Nanobody substitutions at the surface of a VOC domain protein

A glutamate on one strand was the most distinctive residue of this site on the target, a VOC domain-containing protein from Actinomycetota. Framework and CDR side chains of the starting nanobody converged on it.

Target sequence: MDSLKDALGLGDPYHIGVAVRDLVEAMPRFQELLGLGPWGRIDAEVPAVFRGAETVSGVRSAFARLGSMYVELVEPTVGDFPAKTFLDERGEGIYHLGYWVDDIQAAISAAADRGLSVDWAFPAGKPQVVYLDARATWGFHVEFVSPKMRPGIEAAIEQAERG

Starting nanobody: QVQLQESGGGLVQPGGSLRLSCAASGSDEIFEFMGWYRQDPGKGRELVALISLDGITYYAGSVKGRFTISRDNAKNTVYLEMSSLKPEDTAVYYCNAQGWDENYIVYRFWGQGTQVTVSS

A model of the two together, with the target as the first chain:
Amino acid sequence: MDSLKDALGLGDPYHIGVAVRDLVEAMPRFQELLGLGPWGRIDAEVPAVFRGAETVSGVRSAFARLGSMYVELVEPTVGDFPAKTFLDERGEGIYHLGYWVDDIQAAISAAADRGLSVDWAFPAGKPQVVYLDARATWGFHVEFVSPKMRPGIEAAIEQAERG
Amino acid sequence: QVQLQESGGGLVQPGGSLRLSCAASGSDEIFEFMGWYRQDPGKGRELVALISLDGITYYAGSVKGRFTISRDNAKNTVYLEMSSLKPEDTAVYYCNAQGWDENYIVYRFWGQGTQVTVSS
Repeated sequence: MDSLKDALGLGDPYHIGVAVRDLVEAMPRFQELLGLGPWGRIDAEVPAVFRGAETVSGVRSAFARLGSMYVELVEPTVGDFPAKTFLDERGEGIYHLGYWVDDIQAAISAAADRGLSVDWAFPAGKPQVVYLDARATWGFHVEFVSPKMRPGIEAAIEQAERG
Repeated sequence: QVQLQESGGGLVQPGGSLRLSCAASGSDEIFEFMGWYRQDPGKGRELVALISLDGITYYAGSVKGRFTISRDNAKNTVYLEMSSLKPEDTAVYYCNAQGWDENYIVYRFWGQGTQVTVSS
């Protein structure tokens, strides 16, 4: 049986996700300690499926470059979301790795064959963002993101860099 | 251009009721979410209630059981029925509508706000 990475042809992760309690407080702290910034901001409230139930999830997030990757700070604000679960159980910390995935449904199926289930997905029906529950193996989630979203995420970061 | 117009704010005594309305114009789009936020002077906006296109609702803990959100998709309008109002509910209330494009980039529109004052 091929690894999940081999089955899907995954590259390297494109971001590390960090759960934080207060984004405004966290951004200067990470900048001071790790030199991260400037920050591209993305905030959203979206309909989602969490552990099989329809819900509303809200987050405030901030992206900064880290070499060839990004760091994403995530403050959960509304409803159920993996960062909220992580904060409640473990406090602040790295709660996911994010990957660009061309075929999300194939990725979900390959993950299921390996005993990994979807914890959170947006939108329902044809998800374009999926959090796999890999906590039993790694202690955190694996996120699959559609490349359709890449230009919007990169534009937010580029705008922050221009000032 | 999408425009959101709130109405129904005003002055009310504690324990009273108000009904806020917000109509969207300038687009035939039925938004994925509509909702209400509120803001005290000098503070950030606080989510009050959201309702999805399919009628799934969320309420802030401070208003749950006292406020009811609803929407009329044919009129592209969202409502907030506020009852048992408290002085702490005094704020500018902002209508919000949001959706996403074909690339799943979220976009949001805001109204101009309507003042709710609960006089003690």

With each chain numbered sequentially, not by an antibody scheme, that residue was target Glu45. It formed a salt bridge with binder Arg108 and a hydrogen bond with binder Tyr37, and lay against binder Leu50. The structures and binding outcomes here are all predictions, with no experimental measurements behind them. Each round began from the best design so far, called the parent.

1. The first round put methionine in place of Glu102 and isoleucine in place of Asn103, both in CDR3. Asn103 had rested against target Lys148, which Glu102 only grazed. The variant was predicted to bind more weakly than the parent. It could not be placed reliably on the target, so no new contacts explained the result. Two hydrophobic side chains may have been poor neighbours for a charged lysine.

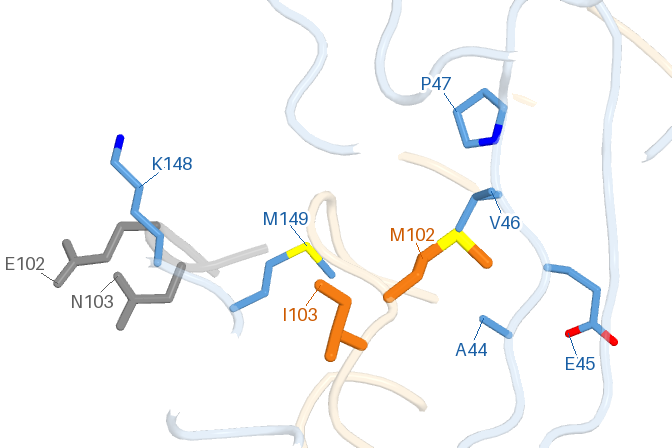
Isoleucine in place of Asn103 and methionine in place of Glu102, overlaid on the parent's pose, with old side chains gray, new ones orange and target residues, including Lys148 and Met149, blue. Only one of the repeated predictions is pictured each time, with dashes for its possible hydrogen bonds; the text follows the consensus of the predictions, so the two can differ.

2. Tyrosine went in place of Trp100, a CDR3 residue that lay against target Pro47 and Phe122. Predicted affinity showed no real departure from the parent, which was retained. The tyrosine kept Phe122 and lost Pro47, suggesting that a smaller aromatic ring could do much of the same job.

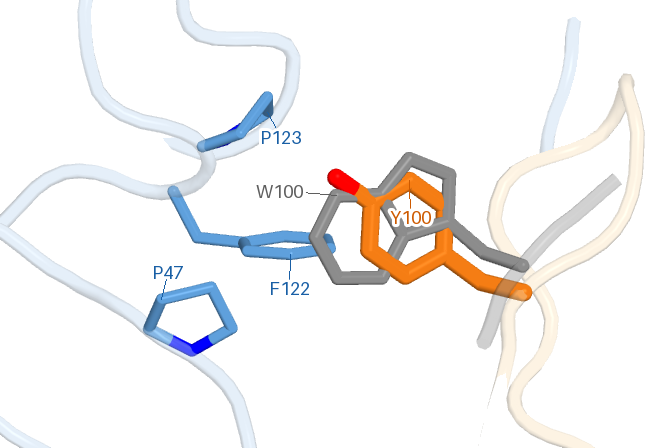
Tyrosine in place of Trp100, with target Pro47, Phe122 and Pro123.

3. This round put threonine in place of Ser52 in CDR2 and leucine in place of Ile105 in CDR3. The serine had no consistent partner, while the isoleucine met target Gly152 on a helix. Predicted affinity went up, and both substitutions were carried forward. Thr52 brushed target Pro47, and Leu105 reached target Met149 as well as Gly152. Leucine branches farther from the backbone and may have fitted the helix better, but either substitution could have produced the gain.

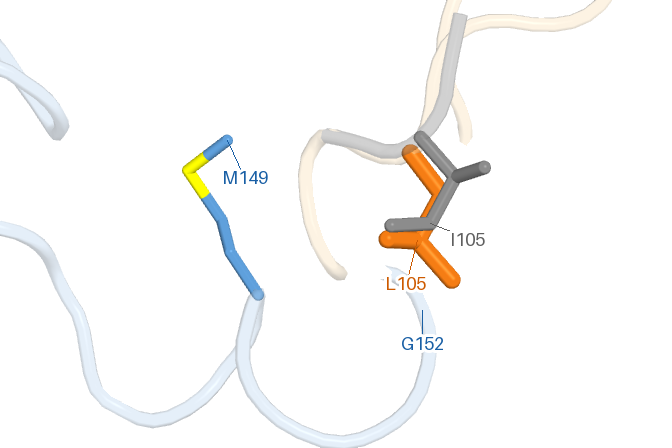
Leucine in place of Ile105, with target Met149 and Gly152.

4. Leucine went in place of Phe33 in CDR1, whose ring had covered target Glu45, Val46, Pro47 and Val56. Modelled binding was far stronger than in the parent, and this variant took over. Leu33 kept Glu45 and Val56. Elsewhere, binder Ile56 gained target Thr55, binder Tyr58 lost target Val56, and binder Asp54 came close to the similarly charged target Glu54. The ring had perhaps been too bulky for these strands, and a smaller hydrophobic group let the surfaces settle together.

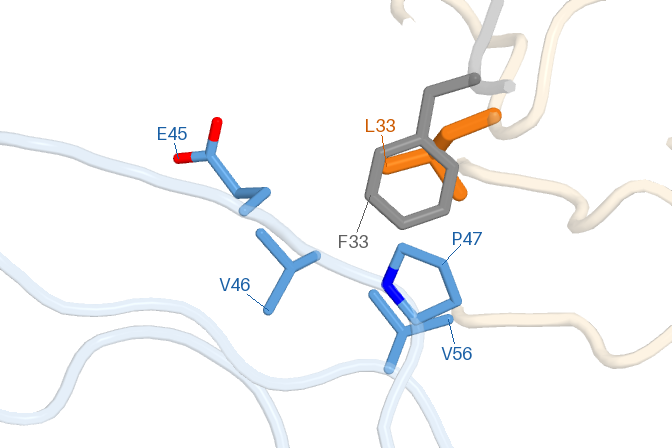
Leucine in place of Phe33, with target Glu45, Val46, Pro47 and Val56.

5. Next came aspartate in place of Glu32 in CDR1 and phenylalanine in place of Trp100. Glu32 had skimmed target Pro47, and Trp100 had contacted target Pro47, Phe122 and Pro123. The affinity prediction was essentially unchanged, so the parent stayed. Asp32 had no lasting contact, while Phe100 met target Val46, Pro47 and Phe122. Binder Leu33 gained Pro47, and binder Arg108 hydrogen-bonded to the backbone of target Asp43. The gains and losses may have balanced.

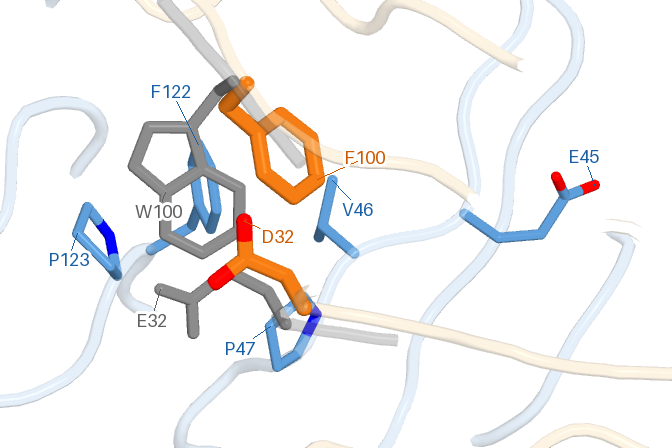
Phenylalanine in place of Trp100 and aspartate in place of Glu32, with target Val46, Pro47, Phe122 and Pro123.

6. This round put serine in place of Asp54 in CDR2 and isoleucine in place of Gln98 in CDR3. The aspartate had sat near target Glu54, and the glutamine made only slight contact with target Glu45. Computed affinity rose, and the pair became part of the parent. Ser54 hydrogen-bonded to target Glu54, Ile98 remained marginal at Glu45, and binder Val106 gained target Ala44. Exchanging charge repulsion for a hydrogen bond was the likeliest explanation, although neither substitution was tested alone.

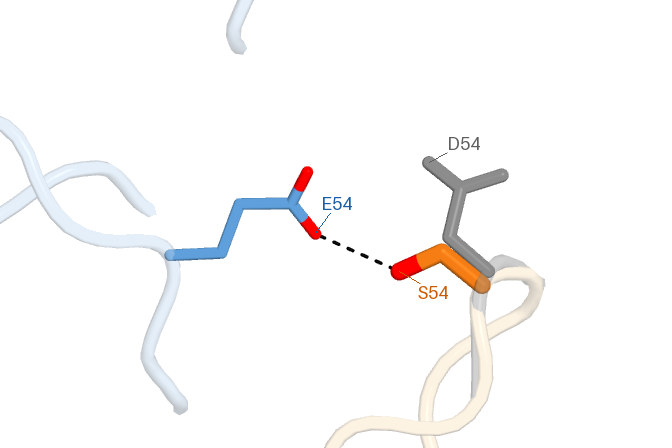
Serine in place of binder Asp54, with target Glu54.

7. Threonine went in place of Ile56 in CDR2, with phenylalanine in place of Trp100. The isoleucine had lain along target Glu54 and Thr55, and the tryptophan against target Pro47, Phe122 and Pro123. The variant was expected to bind about as strongly as the parent and was not kept. Thr56 held both neighbours and added a hydrogen bond to Glu54, Phe100 lost Pro123, and binder Tyr58 gained target Val56. The new hydrogen bond may have merely replaced one to water.

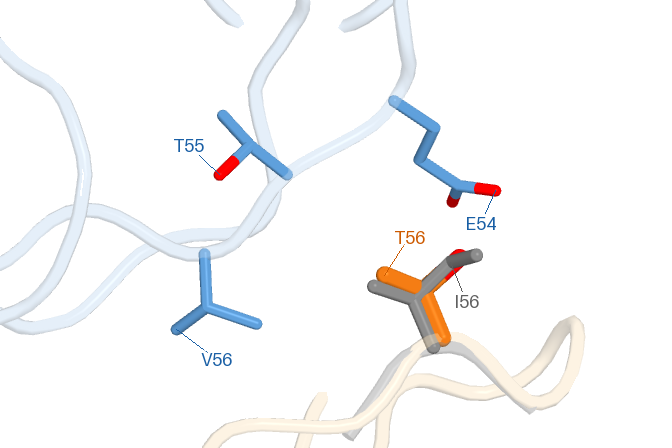
Threonine in place of binder Ile56, with target Glu54, Thr55 and Val56.

8. Glutamine was tried in place of Val106, a CDR3 residue touching target Ala44. Predicted affinity stayed level with the parent, which remained. Gln106 kept Ala44 and hydrogen-bonded to the backbone of target Glu45, while binder Trp100 traded target Pro123 for Val46. The cost of stripping water from the amide possibly cancelled the benefit of its bond.

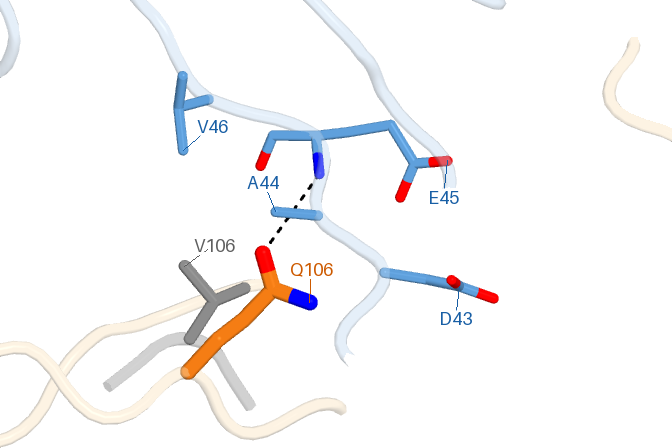
Glutamine in place of Val106, with target Asp43, Ala44, Glu45 and Val46.

9. Phenylalanine in place of Trp100 was paired with histidine in place of Tyr107, also in CDR3. Trp100 had spanned target Pro47, Phe122 and Pro123, whereas Tyr107 had no regular partner. Modelled affinity held steady, and neither substitution was adopted. Phe100 met target Val46, Pro47 and Phe122, and His107 remained unengaged. Binder Glu32 gained Pro47, and binder Val106 lost target Ala44. Position 100 again appeared tolerant of a different aromatic ring.

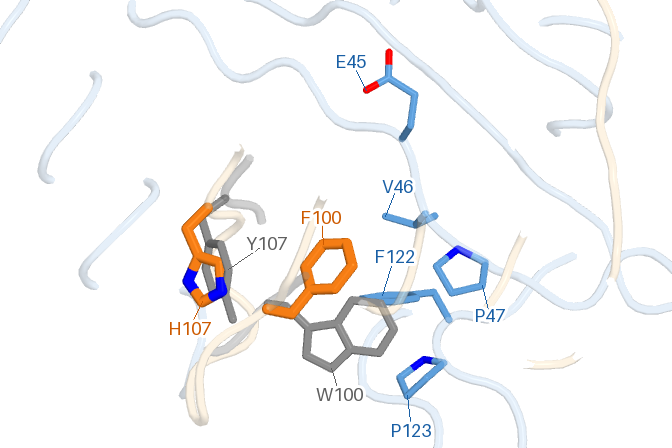
Phenylalanine in place of Trp100 and histidine in place of Tyr107, with target Val46, Pro47, Phe122 and Pro123.

10. This round put isoleucine in place of Tyr58 in CDR2 and phenylalanine in place of Arg108 in CDR3. The tyrosine had covered target Val78 and Gly79, and the arginine had formed the salt bridge to target Glu45. Predicted binding was weaker than in the parent. Ile58 touched target Val56 and Val78, and Phe108 lay along target Asp43, Ala44 and Glu45. Binder Ile98 settled against Glu45, while binder Ile56 lost target Thr55. Nonpolar contact probably could not replace charge pairing on this acidic strand, though losing the tyrosine may also have mattered.

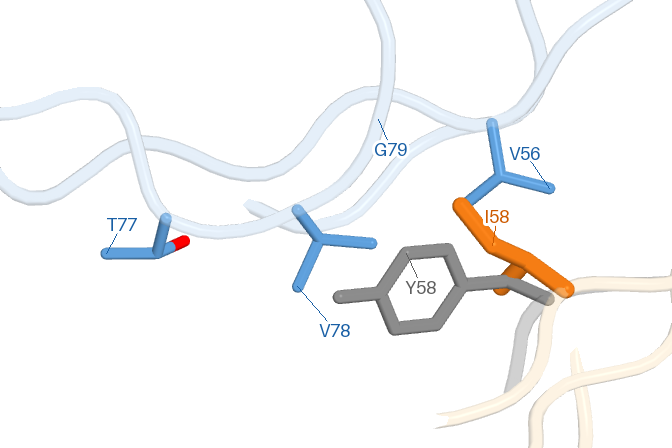
Isoleucine in place of Tyr58, with target Val56, Thr77, Val78 and Gly79.

11. Valine went in place of binder Ile56, which had contacted target Glu54 and Thr55. The computed affinity was on a par with the parent, so isoleucine stayed. Valine preserved both contacts, implying that isoleucine's extra carbon contributed little.

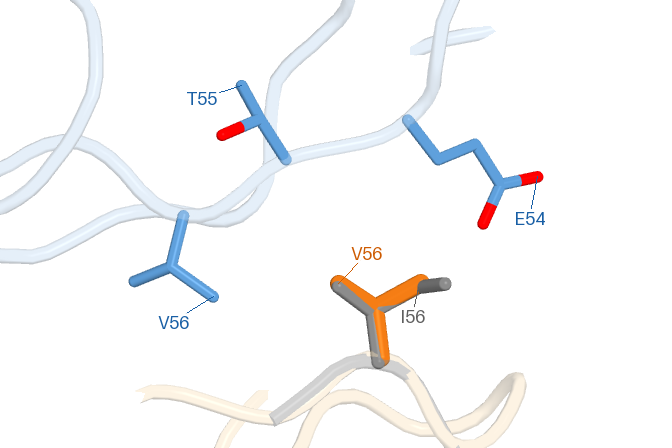
Valine in place of binder Ile56, with target Glu54, Thr55 and Val56.

12. Lysine went in place of Leu50, the CDR2 residue lying against target Glu45. Predicted affinity went down. Lys50 kept that contact and made a salt bridge to Glu45, but binder Arg108 lost its own. Binder Ile56 and Val106 also lost target Thr55 and Ala44, respectively, while binder Tyr58 gained target Val56. The lysine seemed to compete for an acid that already had a partner, bringing another charge into the interface for no net gain in pairing.

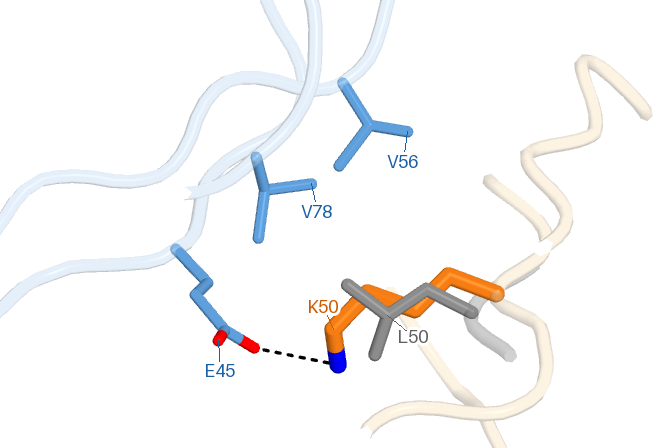
Lysine in place of Leu50, with target Glu45, Val56 and Val78.

13. Asparagine in place of Leu33 came with phenylalanine in place of Tyr104 in CDR3. Leu33 had touched target Glu45, Val46, Pro47 and Val56, and Tyr104 had sat among target Phe122, Pro123, Gln128, Lys148 and Met149. The variant was predicted to bind far more weakly than the parent. Asn33 made only a hydrogen bond to the Glu45 backbone. Phe104 kept the tyrosine's partners except Lys148, which binder Asn103 picked up, and binder Trp100 lost Pro123. Lost hydrophobic contact at position 33 looked like the main cause, but the missing tyrosine hydroxyl could not be excluded.

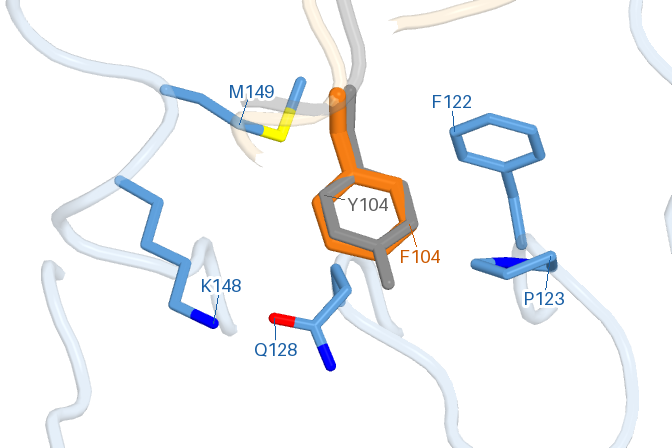
Phenylalanine in place of Tyr104, with target Phe122, Pro123, Gln128, Lys148 and Met149.

14. This round put tyrosine in place of Ile56 and glutamate in place of Tyr104. Ile56 had met target Glu54 and Thr55, and Tyr104 target Phe122, Pro123, Gln128, Lys148 and Met149. The affinity prediction marked a decline from the parent. Tyr56 kept both contacts and added target Val56, but Glu104 found no stable partner. A carboxylate was probably a poor match for this largely nonpolar patch, despite the nearby lysine, although its effect was not isolated.

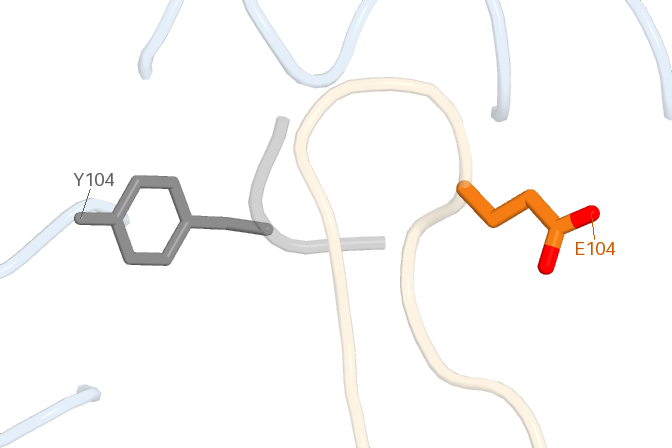
Glutamate in place of Tyr104, with the parent overlaid on the variant's pose and no target residue near enough to draw.

15. Leucine went in place of Ile56, and aspartate in place of Glu102. The isoleucine had rested on target Glu54 and Thr55, and the glutamate had just reached target Lys148. Expected affinity held steady, and the parent was retained. Both new residues reproduced the old contacts, presumably because each preserved the chemistry of its position.

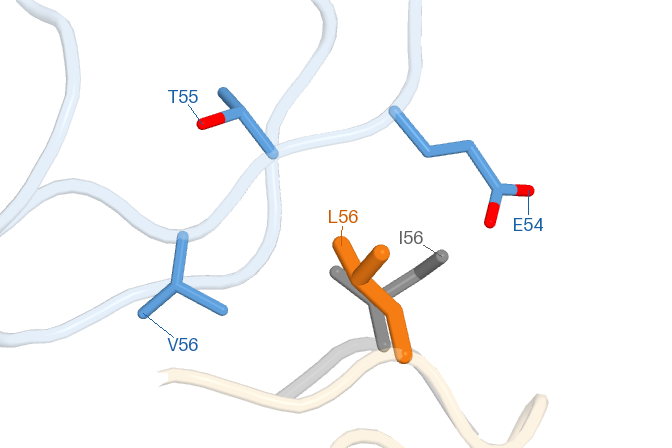
Leucine in place of binder Ile56, with target Glu54, Thr55 and Val56.

The best design overall emerged from round 6 and carried Leu33, Thr52, Ser54, Ile98 and Leu105. It was predicted to bind far better than the starting nanobody, and its interface was modelled with confidence.

Final nanobody: QVQLQESGGGLVQPGGSLRLSCAASGSDEIFELMGWYRQDPGKGRELVALITLSGITYYAGSVKGRFTISRDNAKNTVYLEMSSLKPEDTAVYYCNAIGWDENYLVYRFWGQGTQVTVSS

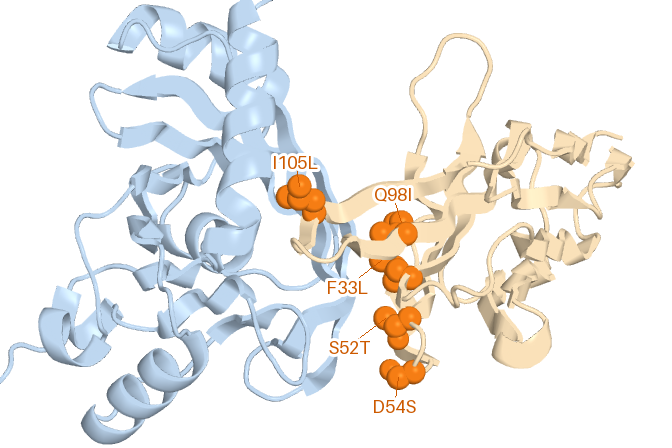
The final complex, with the target pale blue, the binder pale orange and the side chains that differ from the start as orange spheres.

The predictions favored a medium-sized hydrophobic side chain at binder position 33, against target Glu45, Val46, Pro47 and Val56. Leucine there was the only substitution to improve predicted binding when tried alone. Around target Glu45, they favored a single positive partner, binder Arg108, with Tyr37 supplying a hydrogen bond and Leu50 staying nonpolar. Aromatic rings at binder positions 100 and 104 covered the patch around target Phe122, while binder Leu47 and Tyr58 covered target Val78. Neutral Ser54 opposite target Glu54, Thr52 by target Pro47 and Leu105 by target Gly152 each arrived in a favorable pair of substitutions.

Binder position 56 tolerated valine, leucine or threonine, and position 100 tolerated phenylalanine or tyrosine. The predictions argued against a bulky ring at 33 and a competing lysine at 50. On the less direct evidence of paired substitutions, they also disfavored a polar residue at 33, an acid at 54 or 104, hydrophobic residues at both 102 and 103, and giving up Tyr58 and Arg108 together.